The target was an extracellular membrane protein with a CFEM domain, from Zymoseptoria tritici.

Target sequence: MQLTKYLLLATTMSTAVSARIGVTQNCVGPPGYEAVSMCKKAGGTQTNVQGDDFGCCLPAQLKAVQTYRQLCKSAHGSEPHPFTPTYCRLG

Starting minibinder: NNNKVEKEAEKYSLEELMELLEENVREELPSLPKKERKIIRKGVRKVRRLIKKGKVKLAKRLIAQINWFILNGPPAEAELEAAIEEEEQ

This is the structural model for those sequences.
């Protein structure tokens, strides 16, 4: 009885469907090595590193996006517009 | 960039994007002010209407705007309100 409920909860907690889509954020200004470090610190995966054209694939969670933005601001970078995200697959 | 968002959204099924939207709303909505919650709920209702009408491109664009509003807060509010009121087809 209690074990059955526990097993059902554990089963539902293991779904990975929505965890596979993230959002890409850019930080313009910092060199690529610093941008890669900021991406990893925010829990993201570097999606593209080409000079200043750089993308970090983040979990689609406010905390991850806010962390990346704070790191970008601290490194004196700027976020590009527009305000809509570009989706990416978390790896 | 808006065209880029639409092109990237074409790579993902509507079902995948709805699951992402529903998770984002569930995780973030309780911590938002009443005004912002109301706008998000209005947006989600329009997404469902667009899907029912078969307007897949418009639904995906509105999903992206809702997600962006959740992740950005007030700076993205005007864009979301405009997308909710928009009639493209």

All structures and binding outcomes here are computed predictions rather than experimental measurements.

## Variant 1: Y12H/N24S

Y12H/N24S made the binder less likely to bind, by the model. It shrank a loop aromatic and shortened a polar side chain in helix 2. Neither this variant nor the start could be placed reliably on the target, so contacts offered no explanation. The start remained the working design.

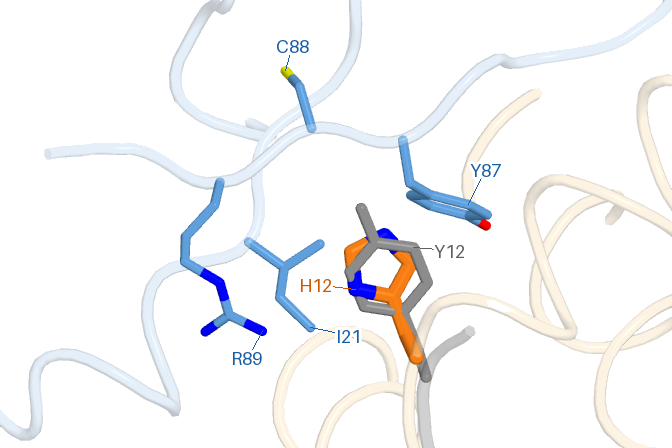
Y12H near target I21, Y87, C88 and R89, with the old side chain gray, the new one orange and the target's residues blue. Throughout, dashed lines are the polar contacts of just the one model drawn; a bond that most other predictions lack is treated as absent in the text.

## Variant 2: N1Q

With N1Q, predicted affinity was essentially unchanged. Lengthening the amide at the binder's N-terminus left the binding position just as uncertain, and the substitution was dropped.

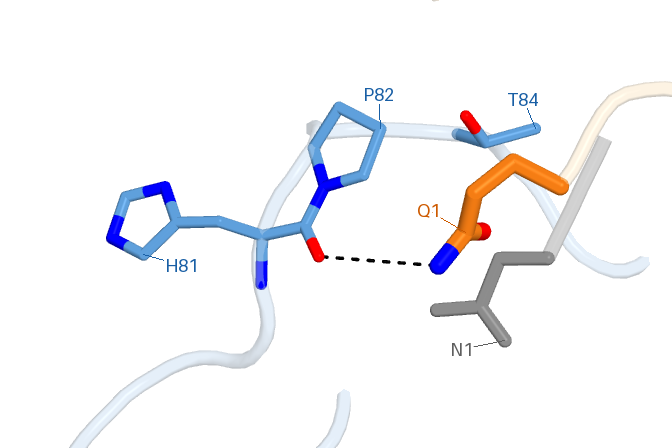
N1Q with target H81, P82 and T84.

## Variant 3: N24A

N24A raised predicted affinity and entered the working design. The binder now had a defined position, with the new alanine in helix 2 grazing target A60. So light a contact explains little. Alanine may have helped by stabilizing the helix or by removing a polar group that was costly to bury.

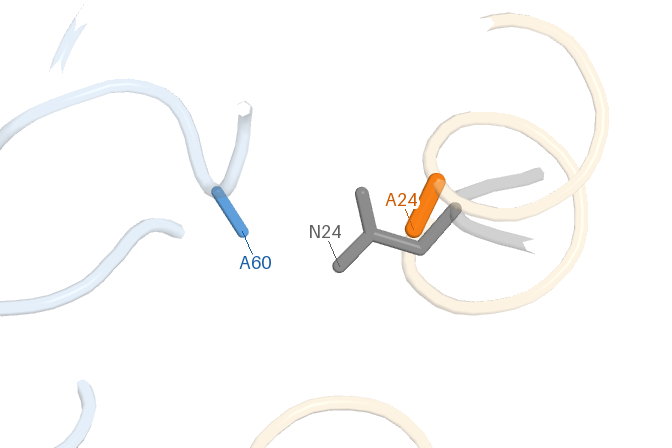
N24A beside target A60.

## Variant 4: A64L

Predicted affinity rose with A64L, which was kept. Like alanine, leucine in helix 4 lay against target Y87 and hydrogen-bonded to it through the backbone, but it offered more nonpolar surface.

The binder also shifted. Its V5 and A9 left target Y87, and its E19 left target A19. In exchange, binder E8 and Y12 hydrogen-bonded to the backbone of target Y87 and C88, and the backbone of binder K11 bonded to target R89. This new hold on the target's C-terminal strand probably contributed.

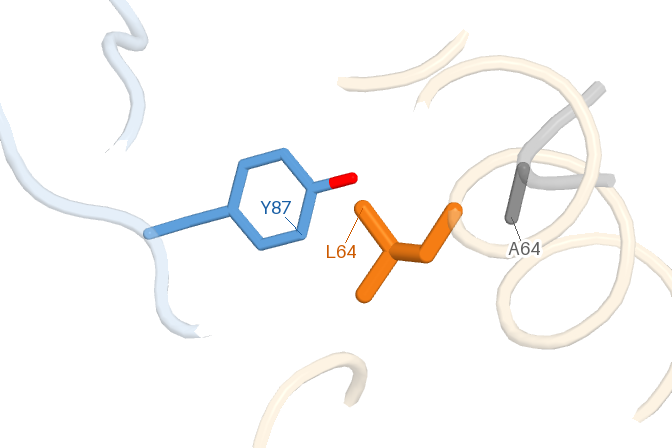
A64L against target Y87.

## Variant 5: E8G/L64V

E8G/L64V left the binder far less likely to bind, by the model, and was discarded. In helix 1, E8 had contacted target T86 and Y87 and bonded to the latter's backbone, whereas glycine only brushed Y87. Valine at 64 still met Y87 but lacked the backbone hydrogen bond. The binder moved, bringing its W68 onto target F83 and breaking the bond from its Y12 to target C88. Either substitution could have loosened the hold on the strand.

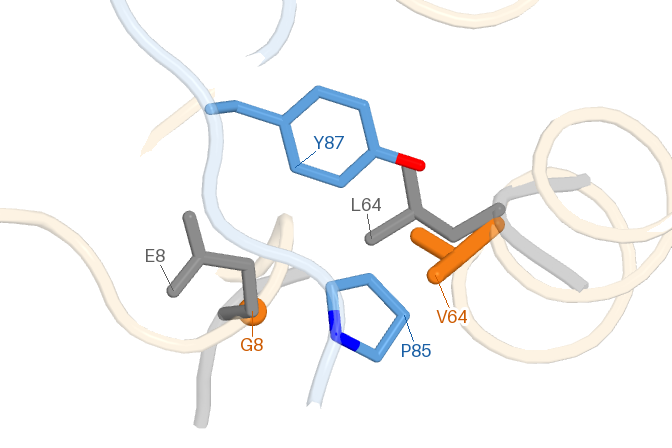
E8G/L64V with target P85 and Y87, the old binder overlaid on the new pose.

## Variant 6: E8V

Under E8V, predicted affinity fell, so glutamate stayed. Valine touched target Y87 but lost T86, and its side chain could not hydrogen-bond to the Y87 backbone. A new bond from binder E23 to the backbone of target A19 apparently did not compensate.

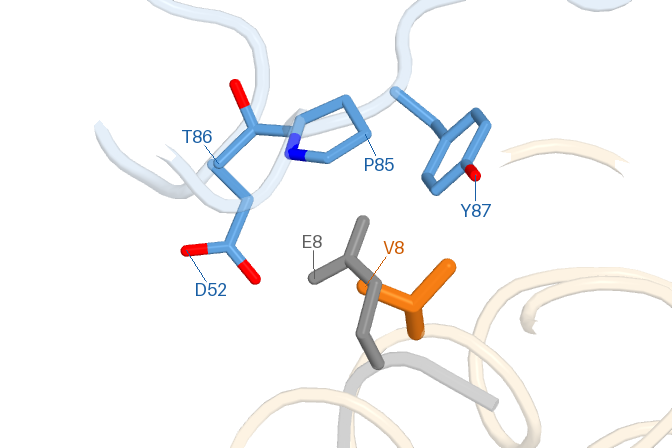
E8V among target D52, P85, T86 and Y87.

## Variant 7: E79A

E79A made no appreciable difference to predicted affinity and was not adopted. The helix 5 glutamate had only skimmed target F83, and alanine made no lasting contact. Elsewhere, binder V5 gained target P85 and binder W68 gained target V23 and T84, while binder N67 lost its hydrogen bond to target Y87. Position 79 appeared peripheral.

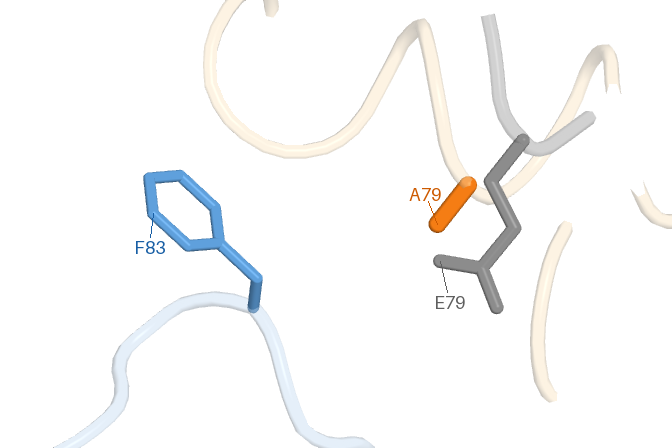
E79A near target F83.

## Variant 8: L20E

Predicted affinity fell steeply with L20E, and the working design kept leucine. This helix 2 residue had rested against target I21, a nonpolar strand residue. With glutamate, the model could no longer settle on a binding position, plausibly because burying a charge against isoleucine is costly.

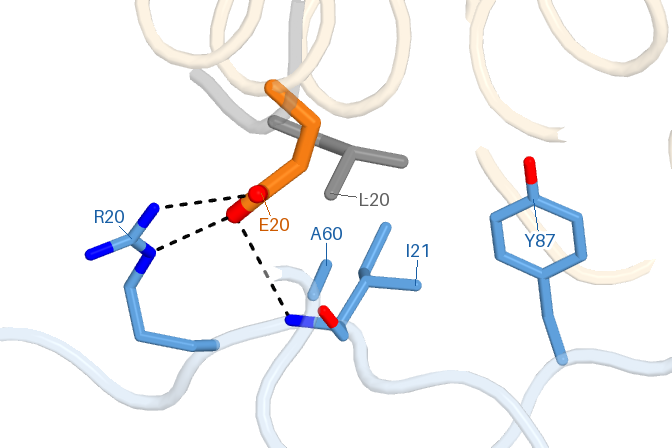
L20E with target R20, I21, A60 and Y87.

## Variant 9: E8K

By the model, E8K was less likely to bind, and it was set aside. Lysine hydrogen-bonded to the backbone of target P85 in place of Y87. Binder Y12 lost its bond to target C88, though binder E23 gained a salt bridge with target R20. Glycine, valine and lysine at position 8 all lacked the Y87 backbone bond, suggesting that the acceptor oxygens of glutamate suited this strand.

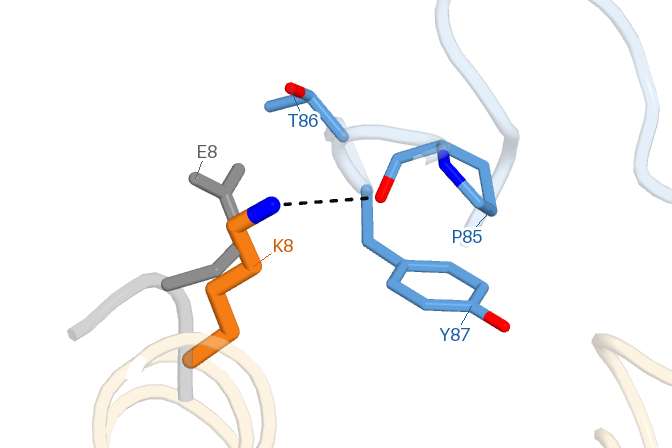
E8K beside target P85, T86 and Y87.

## Variant 10: L64W

L64W lowered predicted affinity and was not retained. Tryptophan reached target V23 and P85 as well as Y87, and binder A9, L17 and L20 also gained contact with Y87. However, position 64 lost its backbone hydrogen bond, and binder E8, K11 and Y12 lost theirs to target Y87, R89 and C88. The large ring seemed to trade a well-aligned polar network for extra nonpolar contact.

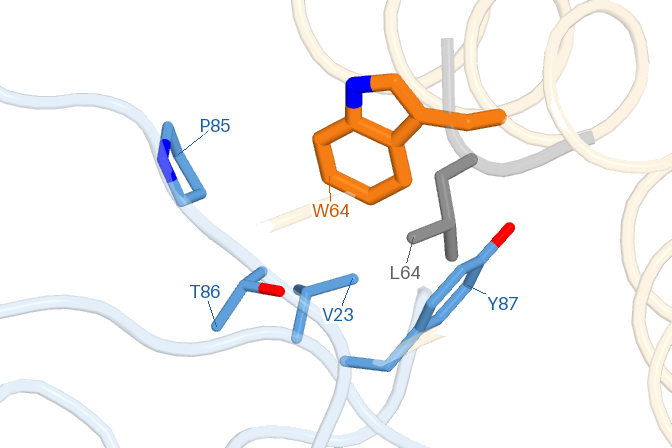
L64W with target V23, P85, T86 and Y87.

## Variant 11: N67T

The binder was more likely to bind with N67T, by the model, and threonine joined the working design. Asparagine in helix 4 had hydrogen-bonded to target Y87, whereas threonine nestled against it. Binder L20 also reached Y87, while binder V5 met target P85 and binder W68 met target V23. The compact, methyl-bearing side chain may have allowed a closer fit around the tyrosine.

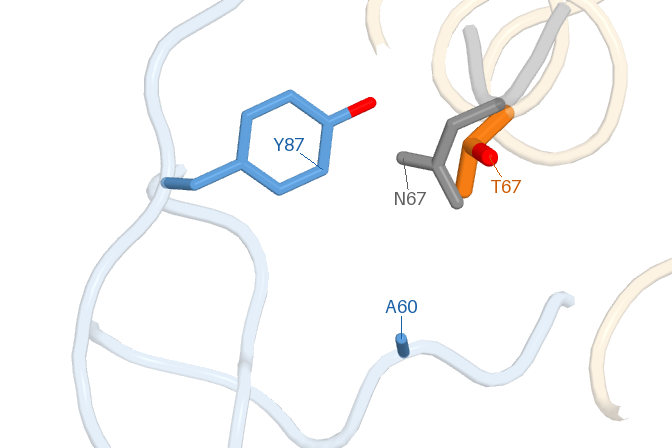
N67T near target A60 and Y87.

## Variant 12: Y12L/Q65I

Y12L/Q65I brought a large fall in predicted affinity and was rejected. Binder Y12 had lain against target I21, Y87 and R89 while bonding to the C88 backbone, and Q65 in helix 4 had only grazed target P85. The variant had no reliable placement. Losing the tyrosine's ring and hydroxyl was the likelier cause, although neither substitution was tested alone.

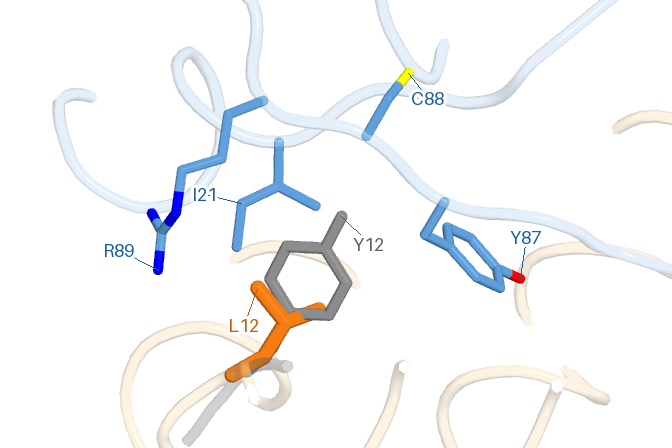
Y12L with target I21, Y87, C88 and R89.

## Variant 13: E28D/L71Y

Predicted affinity rose with E28D/L71Y, and both were carried forward. The shorter aspartate in helix 2 preserved the contact and backbone hydrogen bond with target L62 and added target Q61. Tyrosine in helix 4 retained leucine's contacts with target V23, A60 and Q61 and extended to V65. It also hydrogen-bonded to the backbone of target A60 and, through its own backbone, to target R69.

Elsewhere, binder E23 formed a salt bridge with target R20, binder T67 exchanged packing for a hydrogen bond to target Y87, and binder E8 left target T86. A ring with a polar tip seemed suited to this mixed surface, but the two substitutions' contributions could not be separated.

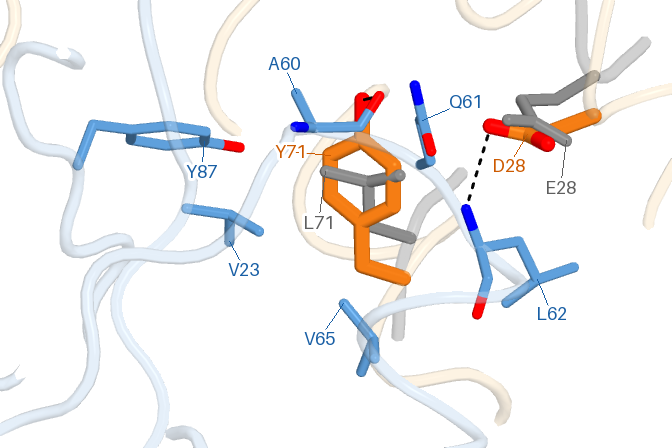
L71Y and E28D with target V23, A60, Q61, L62, V65 and Y87.

## Variant 14: P75E

With P75E, predicted affinity fell, so proline stayed. In the loop after helix 4, it had sat against target P82 and made a backbone hydrogen bond to target H81. Glutamate lost that bond and only brushed P82. Binder N72 gained a bond to target R69, but binder E23 lost its salt bridge. The rigid proline ring probably both shaped the loop and complemented the target's proline.

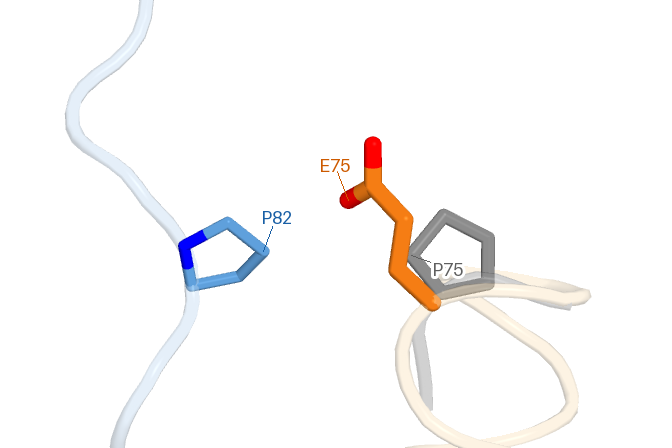
P75E near target P82, the old binder overlaid on the new pose.

## Variant 15: E23S/L50A

E23S/L50A was less likely to bind, by the model, and was not kept. Serine in helix 2 gave up the salt bridge with target R20 and made only glancing contact with target S18. Position 50 in helix 3 had no persistent target contact before or after. Binder L64, N72 and E79 gained contacts with target P85, R69 and F83, respectively. The missing charge pair may have outweighed these, or alanine may have weakened the binder's own fold.

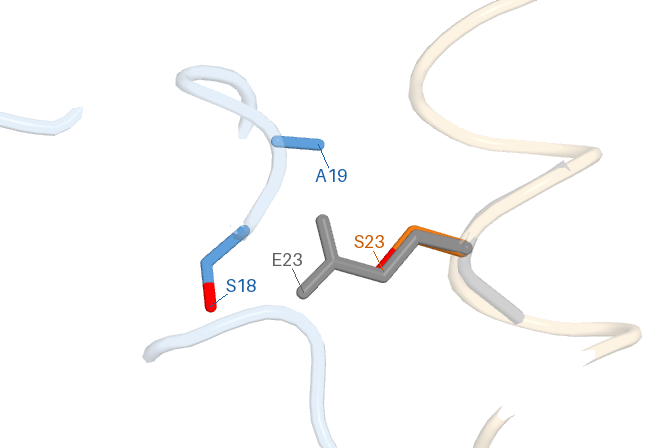
E23S with target S18 and A19, the old binder overlaid on the new pose.

## Variant 16: P75E/E79P

For P75E/E79P, predicted affinity fell sharply, and the working design stood. Glutamate at 75 touched and hydrogen-bonded to target H81, but proline's backbone bond and its contact with target P82 were gone. Binder N72 again bonded to target R69. Proline at 79 lost the faint contact with target F83 and may have distorted helix 5, which could explain a greater loss than with P75E alone.

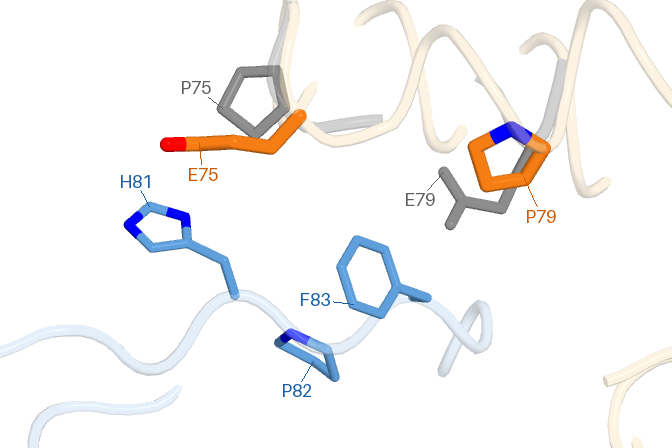
P75E/E79P with target H81, P82 and F83.

## Variant 17: P75E/A76M

P75E/A76M made binding much less likely, by the model, and was discarded. Glutamate again engaged target H81 at the expense of P82, and the light contact at loop position 76 moved from target P82 to F83. Binder Y12 gained a bond to the target Y87 backbone, and binder E16 reached target R20 and I21. However, binder E23 lost its salt bridge, and binder Q65 and W68 lost target P85 and T86. Changing the loop appeared to disturb the wider interface.

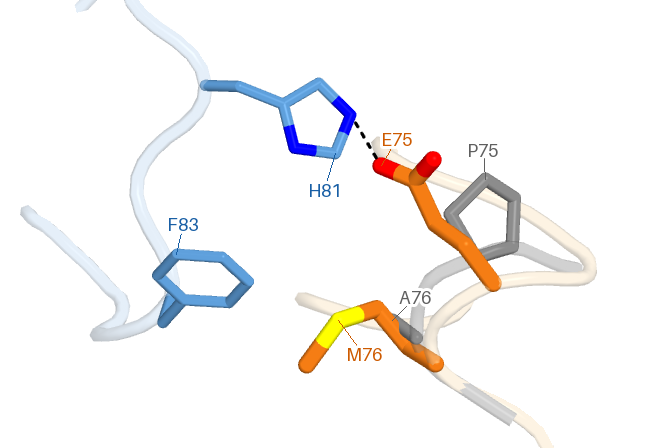
P75E/A76M with target H81 and F83, the old binder overlaid on the new pose.

## What the predictions favor

The best design was variant 13, carrying N24A/E28D/A64L/N67T/L71Y. It had a confidently modelled interface and far higher predicted affinity than the start.

Final minibinder: NNNKVEKEAEKYSLEELMELLEEAVREDLPSLPKKERKIIRKGVRKVRRLIKKGKVKLAKRLILQITWFIYNGPPAEAELEAAIEEEEQ

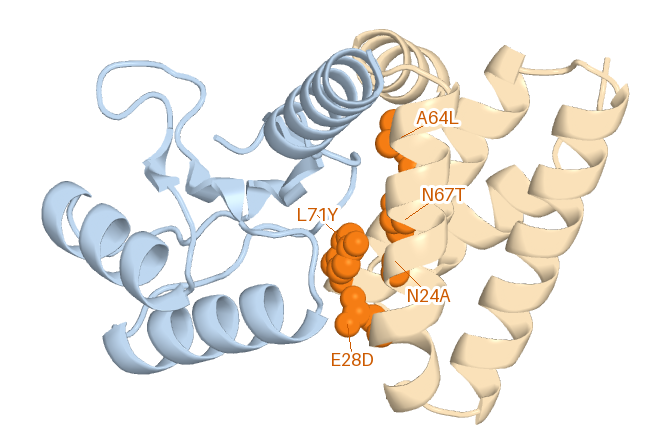
The whole final complex, with the target pale blue, the binder pale orange and side chains that differ from the start as orange spheres.

The predictions favored a close fit around target Y87 and its strand. On the binder, that meant a hydrogen-bond acceptor at 8, tyrosine at 12, a nonpolar residue at 20 facing target I21, a medium-sized leucine at 64 and a compact threonine at 67. Binder W68 spanned target V23, P82 and T84 through Y87 and looked central, although it was never substituted.

Around this core, the model preferred alanine at binder position 24, the D28/Y71 pair against target A60 to V65, and proline at 75 against target P82. Binder E16 paired with target R89, and binder E19 and E23 with target R20, suggesting that acids suited that edge.

The changes to avoid, by these predictions, were an acid at binder position 20, tryptophan at 64, glutamate at 75, and replacements of E8 or Y12. Extra contacts generally did not pay when they came at the cost of hydrogen bonds to the strand running from target Y87 to R89.